Shaping a minibinder against a DUF469 family protein

A glycine sat at the centre of this site, in a target strand whose backbone could pair with a strand from the binder. A hydrophobic patch lay on one side, and a surface with aromatic and acidic residues on the other. The target was a DUF469 family protein from Gammaproteobacteria, possibly just one domain of it, and the binder had 81 residues.

Target sequence: MANPKMKRRLRKKLYLDDFAVLGFDFSCEIDSNSELDVDGFFDGLIQLIESRNLLIGGVGTETEFSGFITSNERYSSATDEDREALKSWFDSVKGLDNIKVEPLCDAHYGY

Starting binder: QEELDLPIKSEKRRKKFIFITLEDNTGEIFYAIGIKPEYYPSEDDEIGENERIVYIRFEKKAEELFKKNGLSVKQLEKILQ

The two are predicted to dock like this:
């Protein structure tokens, strides 16, 4: 028989259920025919991330860029509104193709 | 004589985040963005857990990208721990 008291404390330690943190993956391709202003692109991206109190980590090449985003606050999650804001911002950037903003997933466990 | 780390082509620092551009020995350009090292908590500290999660996810993506391109992630780890 499970002990409910131990389950809550363990859930918190393991970021489960009530304490889950959600985030999302994103990816895009960089059109080789574009003259994307990379400095301006990342400045705008960072500004958006900071304005929504989020965190980001990502990597790319000259042709692709991908990353992961979650909340800047402990036990807080990224939201679908955050996903929509990111998608809209990427759509406004000239020179990006195949933009994907994935559904929210468990930031700790990846599903 | 020994292989050198990829030279950093440029580095941009903002409030909490750092963005870098790297160039390999064939002239190919790579990008990375992440949280500045001074904002990472210690592993024993509950504060900043989301920062640690973001770093782990970033590291996985970097390994996959560099493996796909036949490169090592060692320099990125040094910069973006």
């Amino acid at each position: 028989m499970a002990n409910p008291k131990m389950k809550r404390r363990l859930r918190k330690k393991l970021y489960l259920d009530d304490f889950a943190v959600l985030g999302f993956d994103f990816s895009c391709e960089i059109d080789s025919n574009s003259e994307l202003d990379v400095d301006g692109f990342f400045d705008g991206l960072i500004q958006l991330i900071e304005s929504r109190n989020l965190l980001i980590g990502g990597v790319g090449t000259e042709t692709e860029f991908s990353g992961f985003i979650t909340s800047n606050e402990r036990y807080s999650s990224a939201t679908d509104e955050d996903r929509e804001a990111l998608k809209s911002w990427f759509d406004s950037v000239k020179g990006l193709d195949n933009i994907k903003v994935e559904p929210l997933c468990d930031a700790h466990y990846g599903y | 004589q020994e292989e050198l780390d990829l030279p950093i082509k440029s580095e941009k620092r903002r409030k909490k985040f750092i963005f870098i551009t790297l160039e390999d020995n064939t002239g190919e350009i790579f990008y990375a963005i992440g949280i500045k090292p001074e904002y990472y908590p210690s592993e024993d500290d509950e504060i900043g857990e989301n920062e640690r999660i973001v770093y782990i996810r970033f590291e996985k993506k970097a390994e996959e990208l560099f493996k796909k391109n036949g490169l090592s992630v060692k320099q990125l780890e040094k910069i973006l721990q």

All structures and binding outcomes here came from prediction, and none was measured experimentally. A script chose the substitutions, always in the binder, and each variant was compared with the parent sequence, meaning the best design up to that point.

The first variant combined p.Lys12Pro and p.Phe17Arg. Lys12 had formed a salt bridge with target Asp39, while Phe17 lay against target Ile46, Ile49, Glu50, Leu55 and Ile56. Against the parent sequence, the pair was predicted to lose heavily, with no reliable binding pose. Proline in a strand and a charge in a greasy patch were both plausible causes.

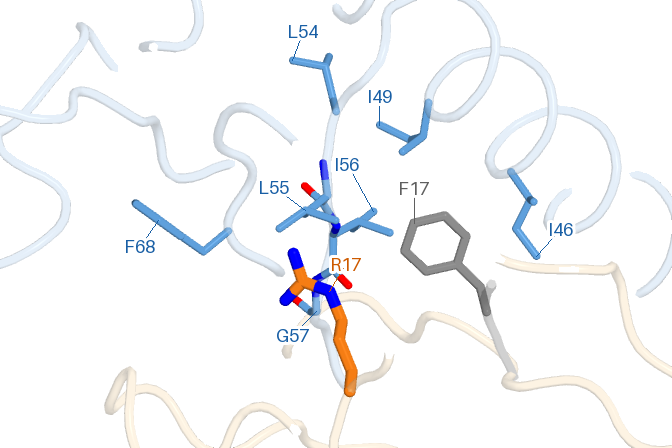
Close-up of p.Phe17Arg laid onto the parent's pose near target Ile46, Ile49 and Ile56, with the old side chain gray, the new one orange and target residues blue. Dashes in these pictures mark polar contacts in a single prediction; the discussion ignores those that don't recur across predictions.

Next came p.Tyr31Val and p.Lys61Gly. Tyr31 had touched target Val38, Phe42 and Thr61 and paired backbones with Gly60. Lys61 had bridged to target Asp25 and rested on Gly67 and Phe68. For this pair, predicted binding was much lower, and the binder could not be placed confidently. Both substitutions shortened interface side chains, and glycine may also have loosened the binder's helix.

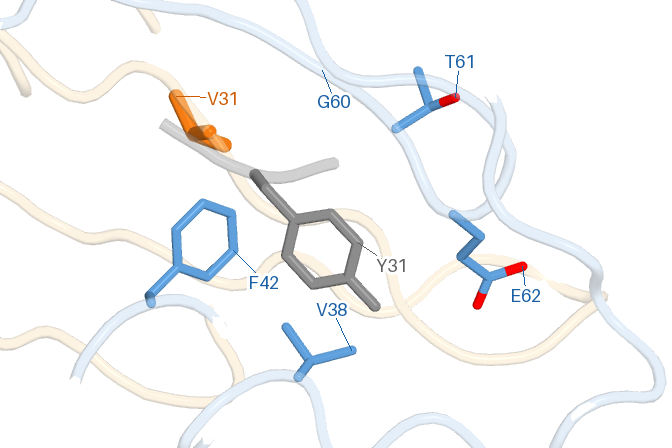
Position 31 with p.Tyr31Val, beside target Val38, Phe42 and Thr61.

Another variant paired p.Tyr31Asp, at the same strand position, with p.Glu46Asp, in a loop where the glutamate formed a salt bridge with target Arg74. In their presence, modelled binding appeared greatly diminished, leaving no trustworthy pose. Like valine, aspartate probably could not replace the ring's packing, though the shorter loop residue may have contributed.

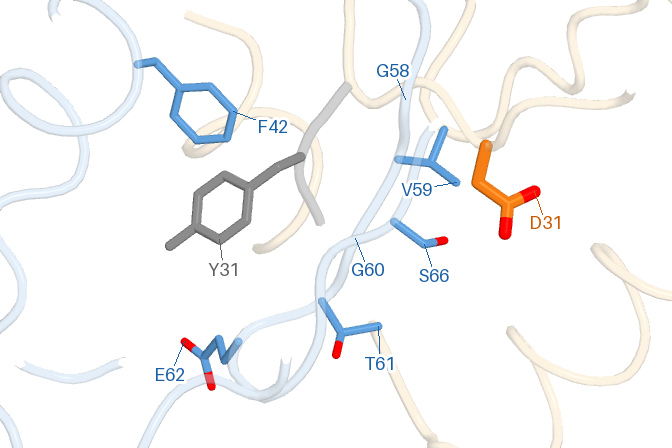
The p.Tyr31Asp substitution, overlaid on the parent's pose near target Phe42, Gly60 and Thr61.

Before p.Ala32Glu and p.Lys68Met, Ala32 had only grazed target Gly58 and Val59, and Lys68 had formed a salt bridge with target Glu64. These substitutions probably left the binder holding far less tightly, as the prediction settled on no convincing arrangement. A charge beside the valine may have been costly, as may the loss of the bridge.

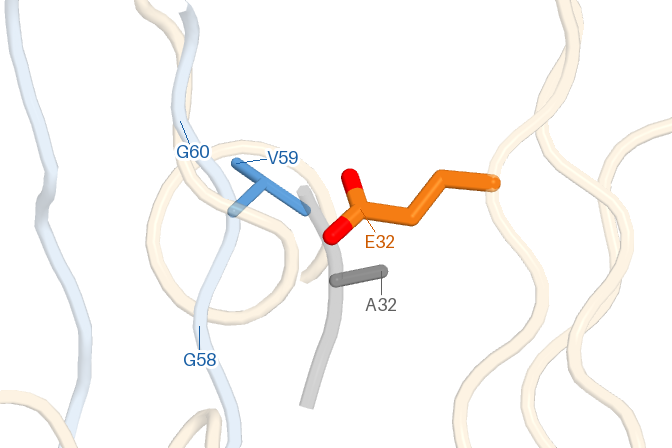
The p.Ala32Glu substitution, overlaid on the parent's pose by target Gly58, Val59 and Gly60.

The substitutions p.Lys16Ile and p.Phe58Glu followed. Lys16 had touched target Leu55 and hydrogen-bonded to Asn72, while Phe58 covered target Gly57, Gly58 and Val59. Against the parent sequence, they were expected to lose by a wide margin, and no dependable complex emerged. Glycines leave a flat surface that presumably suited a ring better than a carboxylate, although the isoleucine also removed a hydrogen-bonding group.

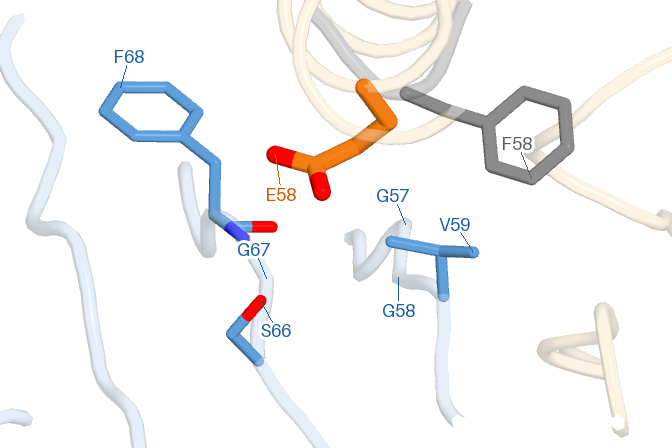
Position 58 with p.Phe58Glu, over target Gly57, Gly58 and Val59.

With p.Phe17Asn and p.Lys61Pro, the ring on the hydrophobic patch and the lysine bridging to target Asp25 were replaced together. Computed binding was lower. Asn17 touched only target Ile46, Pro61 made no lasting contact, and binder Lys68 lost its salt bridge. Reduced packing and a proline within the helix could each have been responsible.

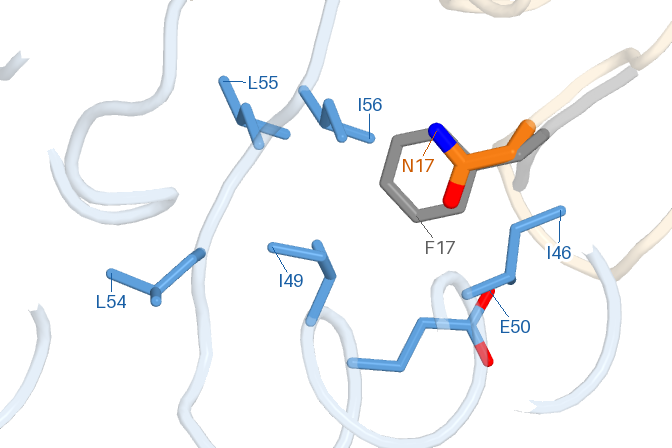
Position 17 with p.Phe17Asn, among target Ile46, Ile49, Leu55 and Ile56.

Then p.Lys12Arg altered the partner of target Asp39, and p.Ala32Lys replaced the alanine skimming target Gly58 and Val59. With both present, predicted binding appeared sharply diminished, and the pose was unresolved. Since arginine preserved the charge at 12, suspicion fell more on position 32, where charges of both signs had now accompanied large losses.

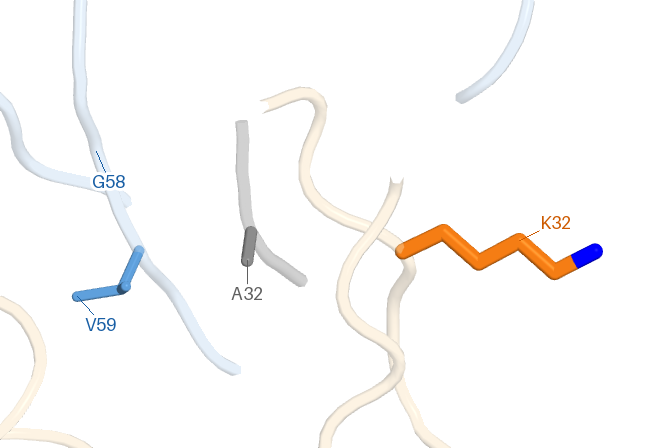
The p.Ala32Lys substitution, overlaid on the parent's pose next to target Gly58 and Val59.

The next pair was p.Arg57His and p.Asn69His. Arg57 had bridged to target Asp25, packed against Phe68 and Ala107, and hydrogen-bonded to the backbone of Asp106 and Ala107. Asn69 had scarcely reached target Thr61. According to the prediction, the binder probably held more tightly, and this became the parent sequence. His57 kept the Phe68 contact and the Ala107 hydrogen bond, His69 remained peripheral, and binder Lys12 gained a bridge to target Asp43. A compact ring may have fitted well at 57, but the contacts did not clearly explain the gain.

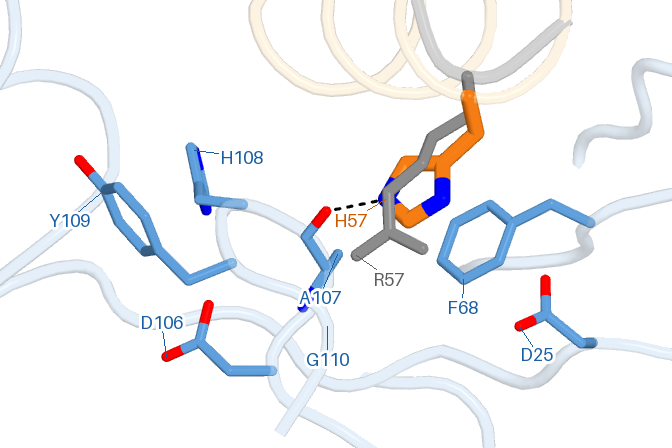
Position 57 with p.Arg57His, near target Asp25, Phe68 and Ala107.

On that background, p.Phe17Ile replaced the ring on the hydrophobic patch, and p.Val54His replaced a helix residue touching target Leu55 and Ile56. Against the parent sequence, the variant was predicted to lose. Ile17 retained target Ile46, Ile49 and Ile56 but not Glu50 or Leu55, while His54 added hydrogen bonds to the backbone of target Leu55 and Thr70. Those bonds perhaps could not offset a missing ring or the burial of a polar group.

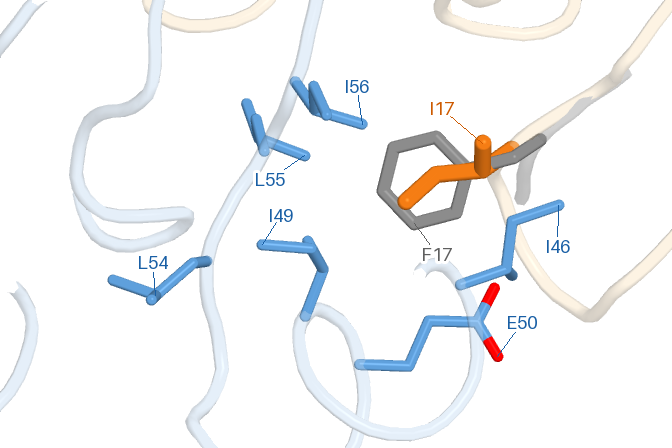
Position 17 with p.Phe17Ile, facing target Ile46, Ile49 and Ile56.

The p.Lys12Arg substitution returned alongside p.Phe19Ile. In this parent, Lys12 bridged to target Asp43 and Phe19 touched target Phe42. For this combination, computed binding was about steady. Arg12 reached both target Asp39 and Asp43, and Ile19 touched target Phe42 and Ile46. Each apparently did its predecessor's job, which further implicated Lys32 in the earlier loss.

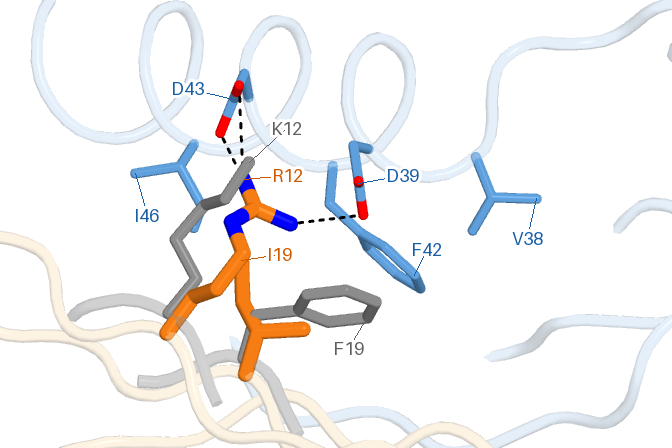
The p.Lys12Arg and p.Phe19Ile substitutions, opposite target Asp39, Phe42, Asp43 and Ile46.

Two strand positions changed with p.Arg14Val and p.Ile33Leu. Arg14 had bridged to target Asp43 and touched Ile46. Ile33 had packed against target Ile46, Ile56, Gly58 and Phe65, pairing backbones with Gly58. In their presence, modelled binding appeared enhanced, and both were carried forward. Val14 kept only the Ile46 contact, while Leu33 kept the backbone bond and all three large hydrophobic neighbours. Valine's preference for strands or a better leucine fit may have helped, since the gain was not explained by new contacts.

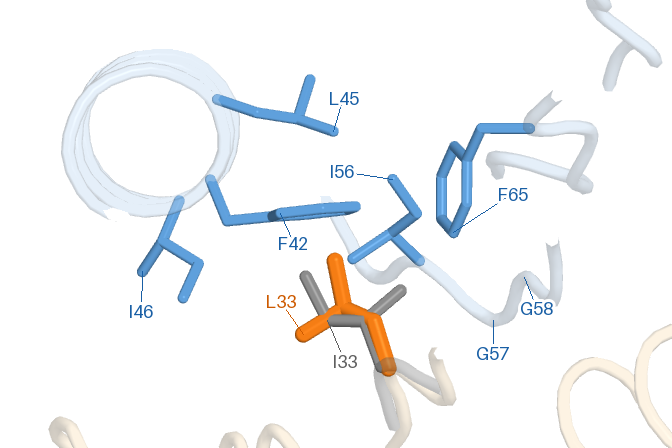
Position 33 with p.Ile33Leu, among target Ile46, Ile56, Gly58 and Phe65.

Next, p.Phe19Ile was joined by p.Glu46Lys. The old residues had engaged target Phe42 and Arg74, respectively, the latter through a salt bridge and a backbone hydrogen bond. The prediction suggested that the binder probably held about as tightly. Ile19 again touched target Phe42 and Ile46, while Lys46 hardly reached Arg74, so that loop's salt bridge seemed dispensable.

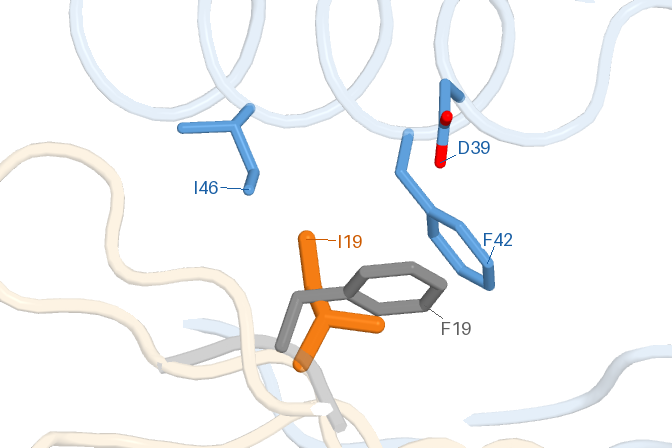
Position 19 with p.Phe19Ile, beside target Asp39, Phe42 and Ile46.

In the binder's helix, p.Glu51Lys replaced a residue touching target Leu55, and p.Phe58Thr replaced the ring over target Gly57 and Gly58. Against the parent sequence, a large loss was predicted. Neither new residue held a consistent target contact. Both variants lacking Phe58 had now fared very poorly, suggesting that the glycines needed broad cover, though neither isolated that position.

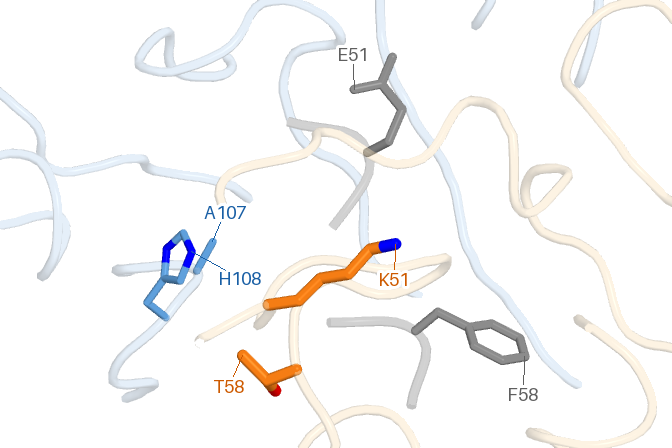
The p.Phe58Thr and p.Glu51Lys substitutions, with the parent binder overlaid on the variant's pose and target Ala107 and His108 drawn.

Then came p.Phe17Tyr and p.Ala32Leu. In this parent, Phe17 touched target Ile49, Glu50, Leu55 and Ile56, and Ala32 still barely met target Gly58 and Val59. For this pair, predicted binding was higher, making it the new parent sequence. Tyr17 packed against target Ile46 and Ile56 and hydrogen-bonded to the Ile56 backbone, while Leu32 rested on target Val59. Either could have helped: tyrosine kept a ring while adding a polar anchor, and leucine supplied nonpolar bulk without the charge of glutamate or lysine.

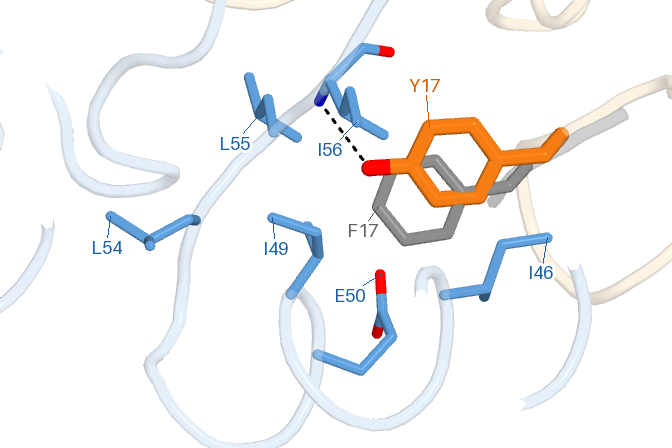
Position 17 with p.Phe17Tyr, near target Ile46, Leu55 and Ile56.

The following variant carried p.Ser42Gly and p.Lys61Met. Ser42, in a loop, had no regular target contact, whereas Lys61 bridged to target Asp25 and touched Val59, Gly67 and Phe68. In their presence, computed binding appeared essentially unaffected. The new glycine stayed clear of the target, and Met61 kept target Val59 and Gly67. A long, uncharged chain apparently sufficed without the salt bridge.

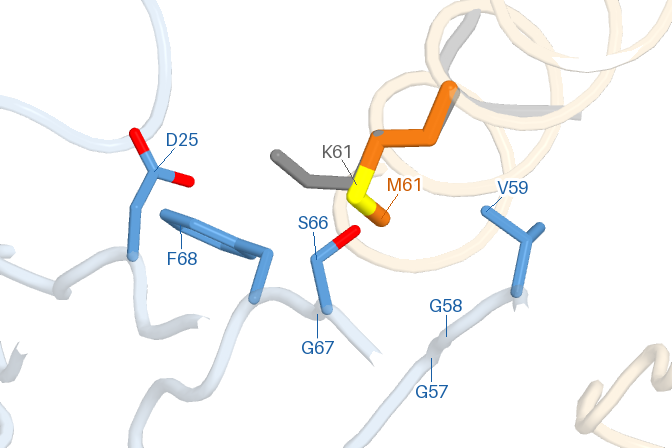
Position 61 with p.Lys61Met, near target Asp25, Val59 and Gly67.

The same lysine substitution, p.Lys61Met, was also paired with p.Ser10Arg, at a strand position without a stable target contact. In the model, these probably left the binder holding about as tightly. Met61 packed as before, and Arg10 formed a salt bridge with target Asp39. That extra bridge brought no evident benefit, perhaps because water competes well for surface charges.

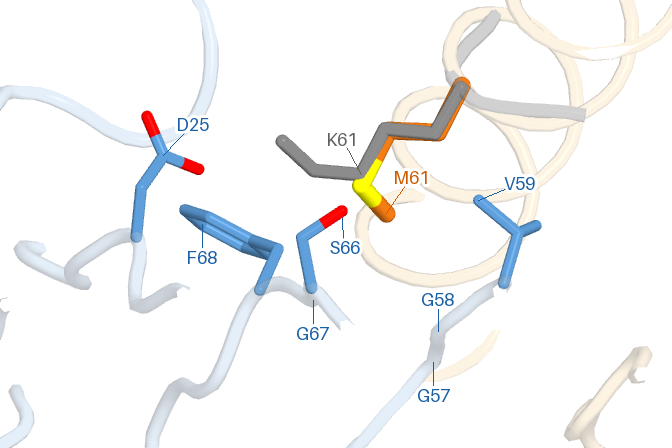
The p.Lys61Met substitution in this variant, beside target Val59, Gly67 and Phe68.

With p.Lys61Thr and p.Leu65Phe, the lysine reaching target Asp25 changed along with a leucine covering target Val59, Gly60 and Thr61. Against the parent sequence, they were expected to lose. Phe65 of the binder kept the leucine's partners, but the new threonine only brushed target Val59. It was probably too short to pack as lysine or methionine had, although the bulkier ring could have contributed.

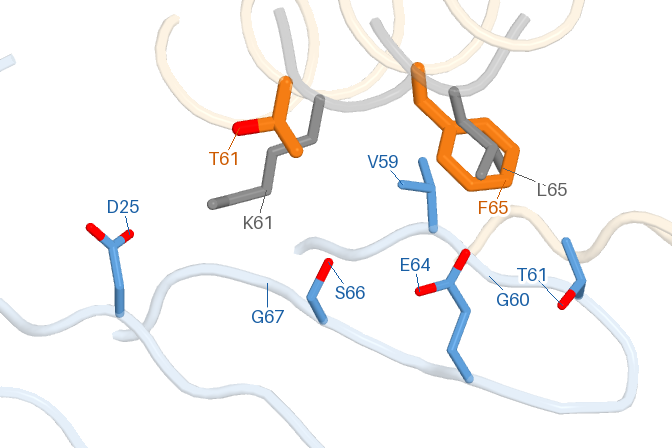
The p.Leu65Phe and p.Lys61Thr substitutions, along target Asp25, Val59, Gly60 and Thr61.

Next, p.Phe30Leu replaced a ring touching target Thr61, and p.Lys61Glu reversed the charge facing target Asp25. For this variant, modelled binding was lower. Leu30 made only glancing contact, and binder Lys68 lost its bridge. Glu61 still touched target Val59 but sat close to Asp25, so repulsion plausibly added to the lost packing.

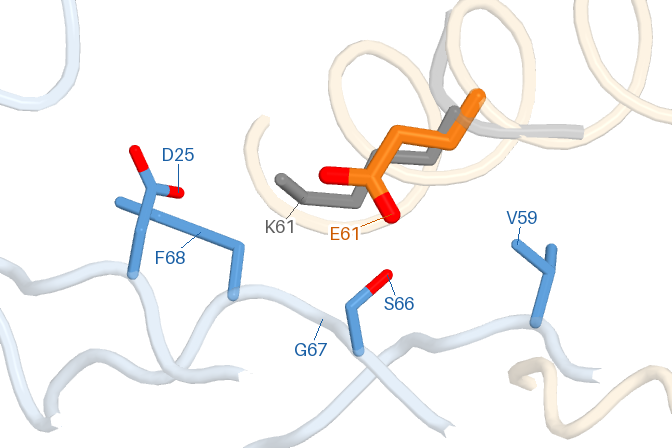
Position 61 with p.Lys61Glu, near target Asp25 and Val59.

The same charge reversal, p.Lys61Glu, was combined with p.His57Leu. His57 had touched target Phe68 and Tyr111 and hydrogen-bonded to the Ala107 backbone. In their presence, predicted binding appeared diminished. Leu57 kept both aromatic neighbours but lost the hydrogen bond, and Glu61 touched only target Val59. The glutamate was the common suspect in both variants carrying it, so the cost of leucine remained uncertain.

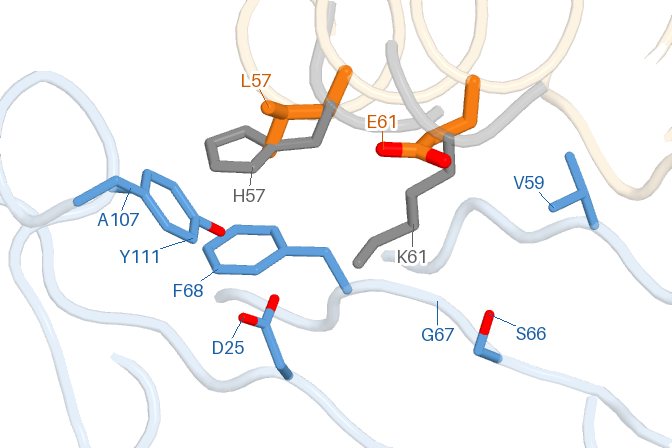
The p.Lys61Glu and p.His57Leu substitutions, near target Asp25, Phe68, Ala107 and Tyr111.

The best design overall carried p.Arg14Val, p.Phe17Tyr, p.Ala32Leu, p.Ile33Leu, p.Arg57His and p.Asn69His. It was predicted to bind far better than the starting binder, with a confidently modelled interface.

Final binder: QEELDLPIKSEKRVKKYIFITLEDNTGEIFYLLGIKPEYYPSEDDEIGENERIVYIHFEKKAEELFKKHGLSVKQLEKILQ

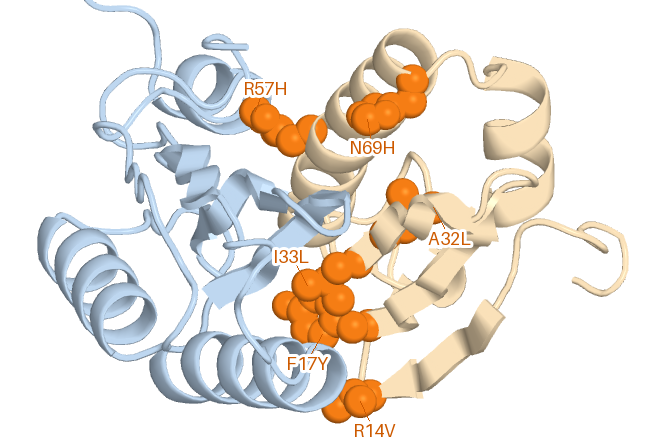
The whole final complex, with the target pale blue, the binder pale orange and side chains differing from the start as orange spheres.

Because substitutions came in pairs, preferences at single positions remained inferences. The predictions favored a binder strand pairing with target Gly58 and Gly60, carrying tyrosine at 31 against target Val38 and Phe42, leucine at 32 against Val59, and leucine at 33 against Ile46, Ile56 and Phe65. Nearby, they favored an aromatic residue at binder position 17, especially tyrosine bonding to the target Ile56 backbone, and accepted valine at 14 and either phenylalanine or isoleucine at 19.

Along the binder's helix, they favored phenylalanine at 58 over the target's glycines, histidine at 57 beside target Phe68 and Ala107, and a long lysine or methionine at 61. They disfavored charges at 17 and 32, small or polar replacements at 31 and 58, and short, helix-breaking or acidic residues at 61. Several salt bridges came or went at little predicted cost or benefit, so this target seemed chiefly to want a paired strand with well-fitted nonpolar side chains on both sides.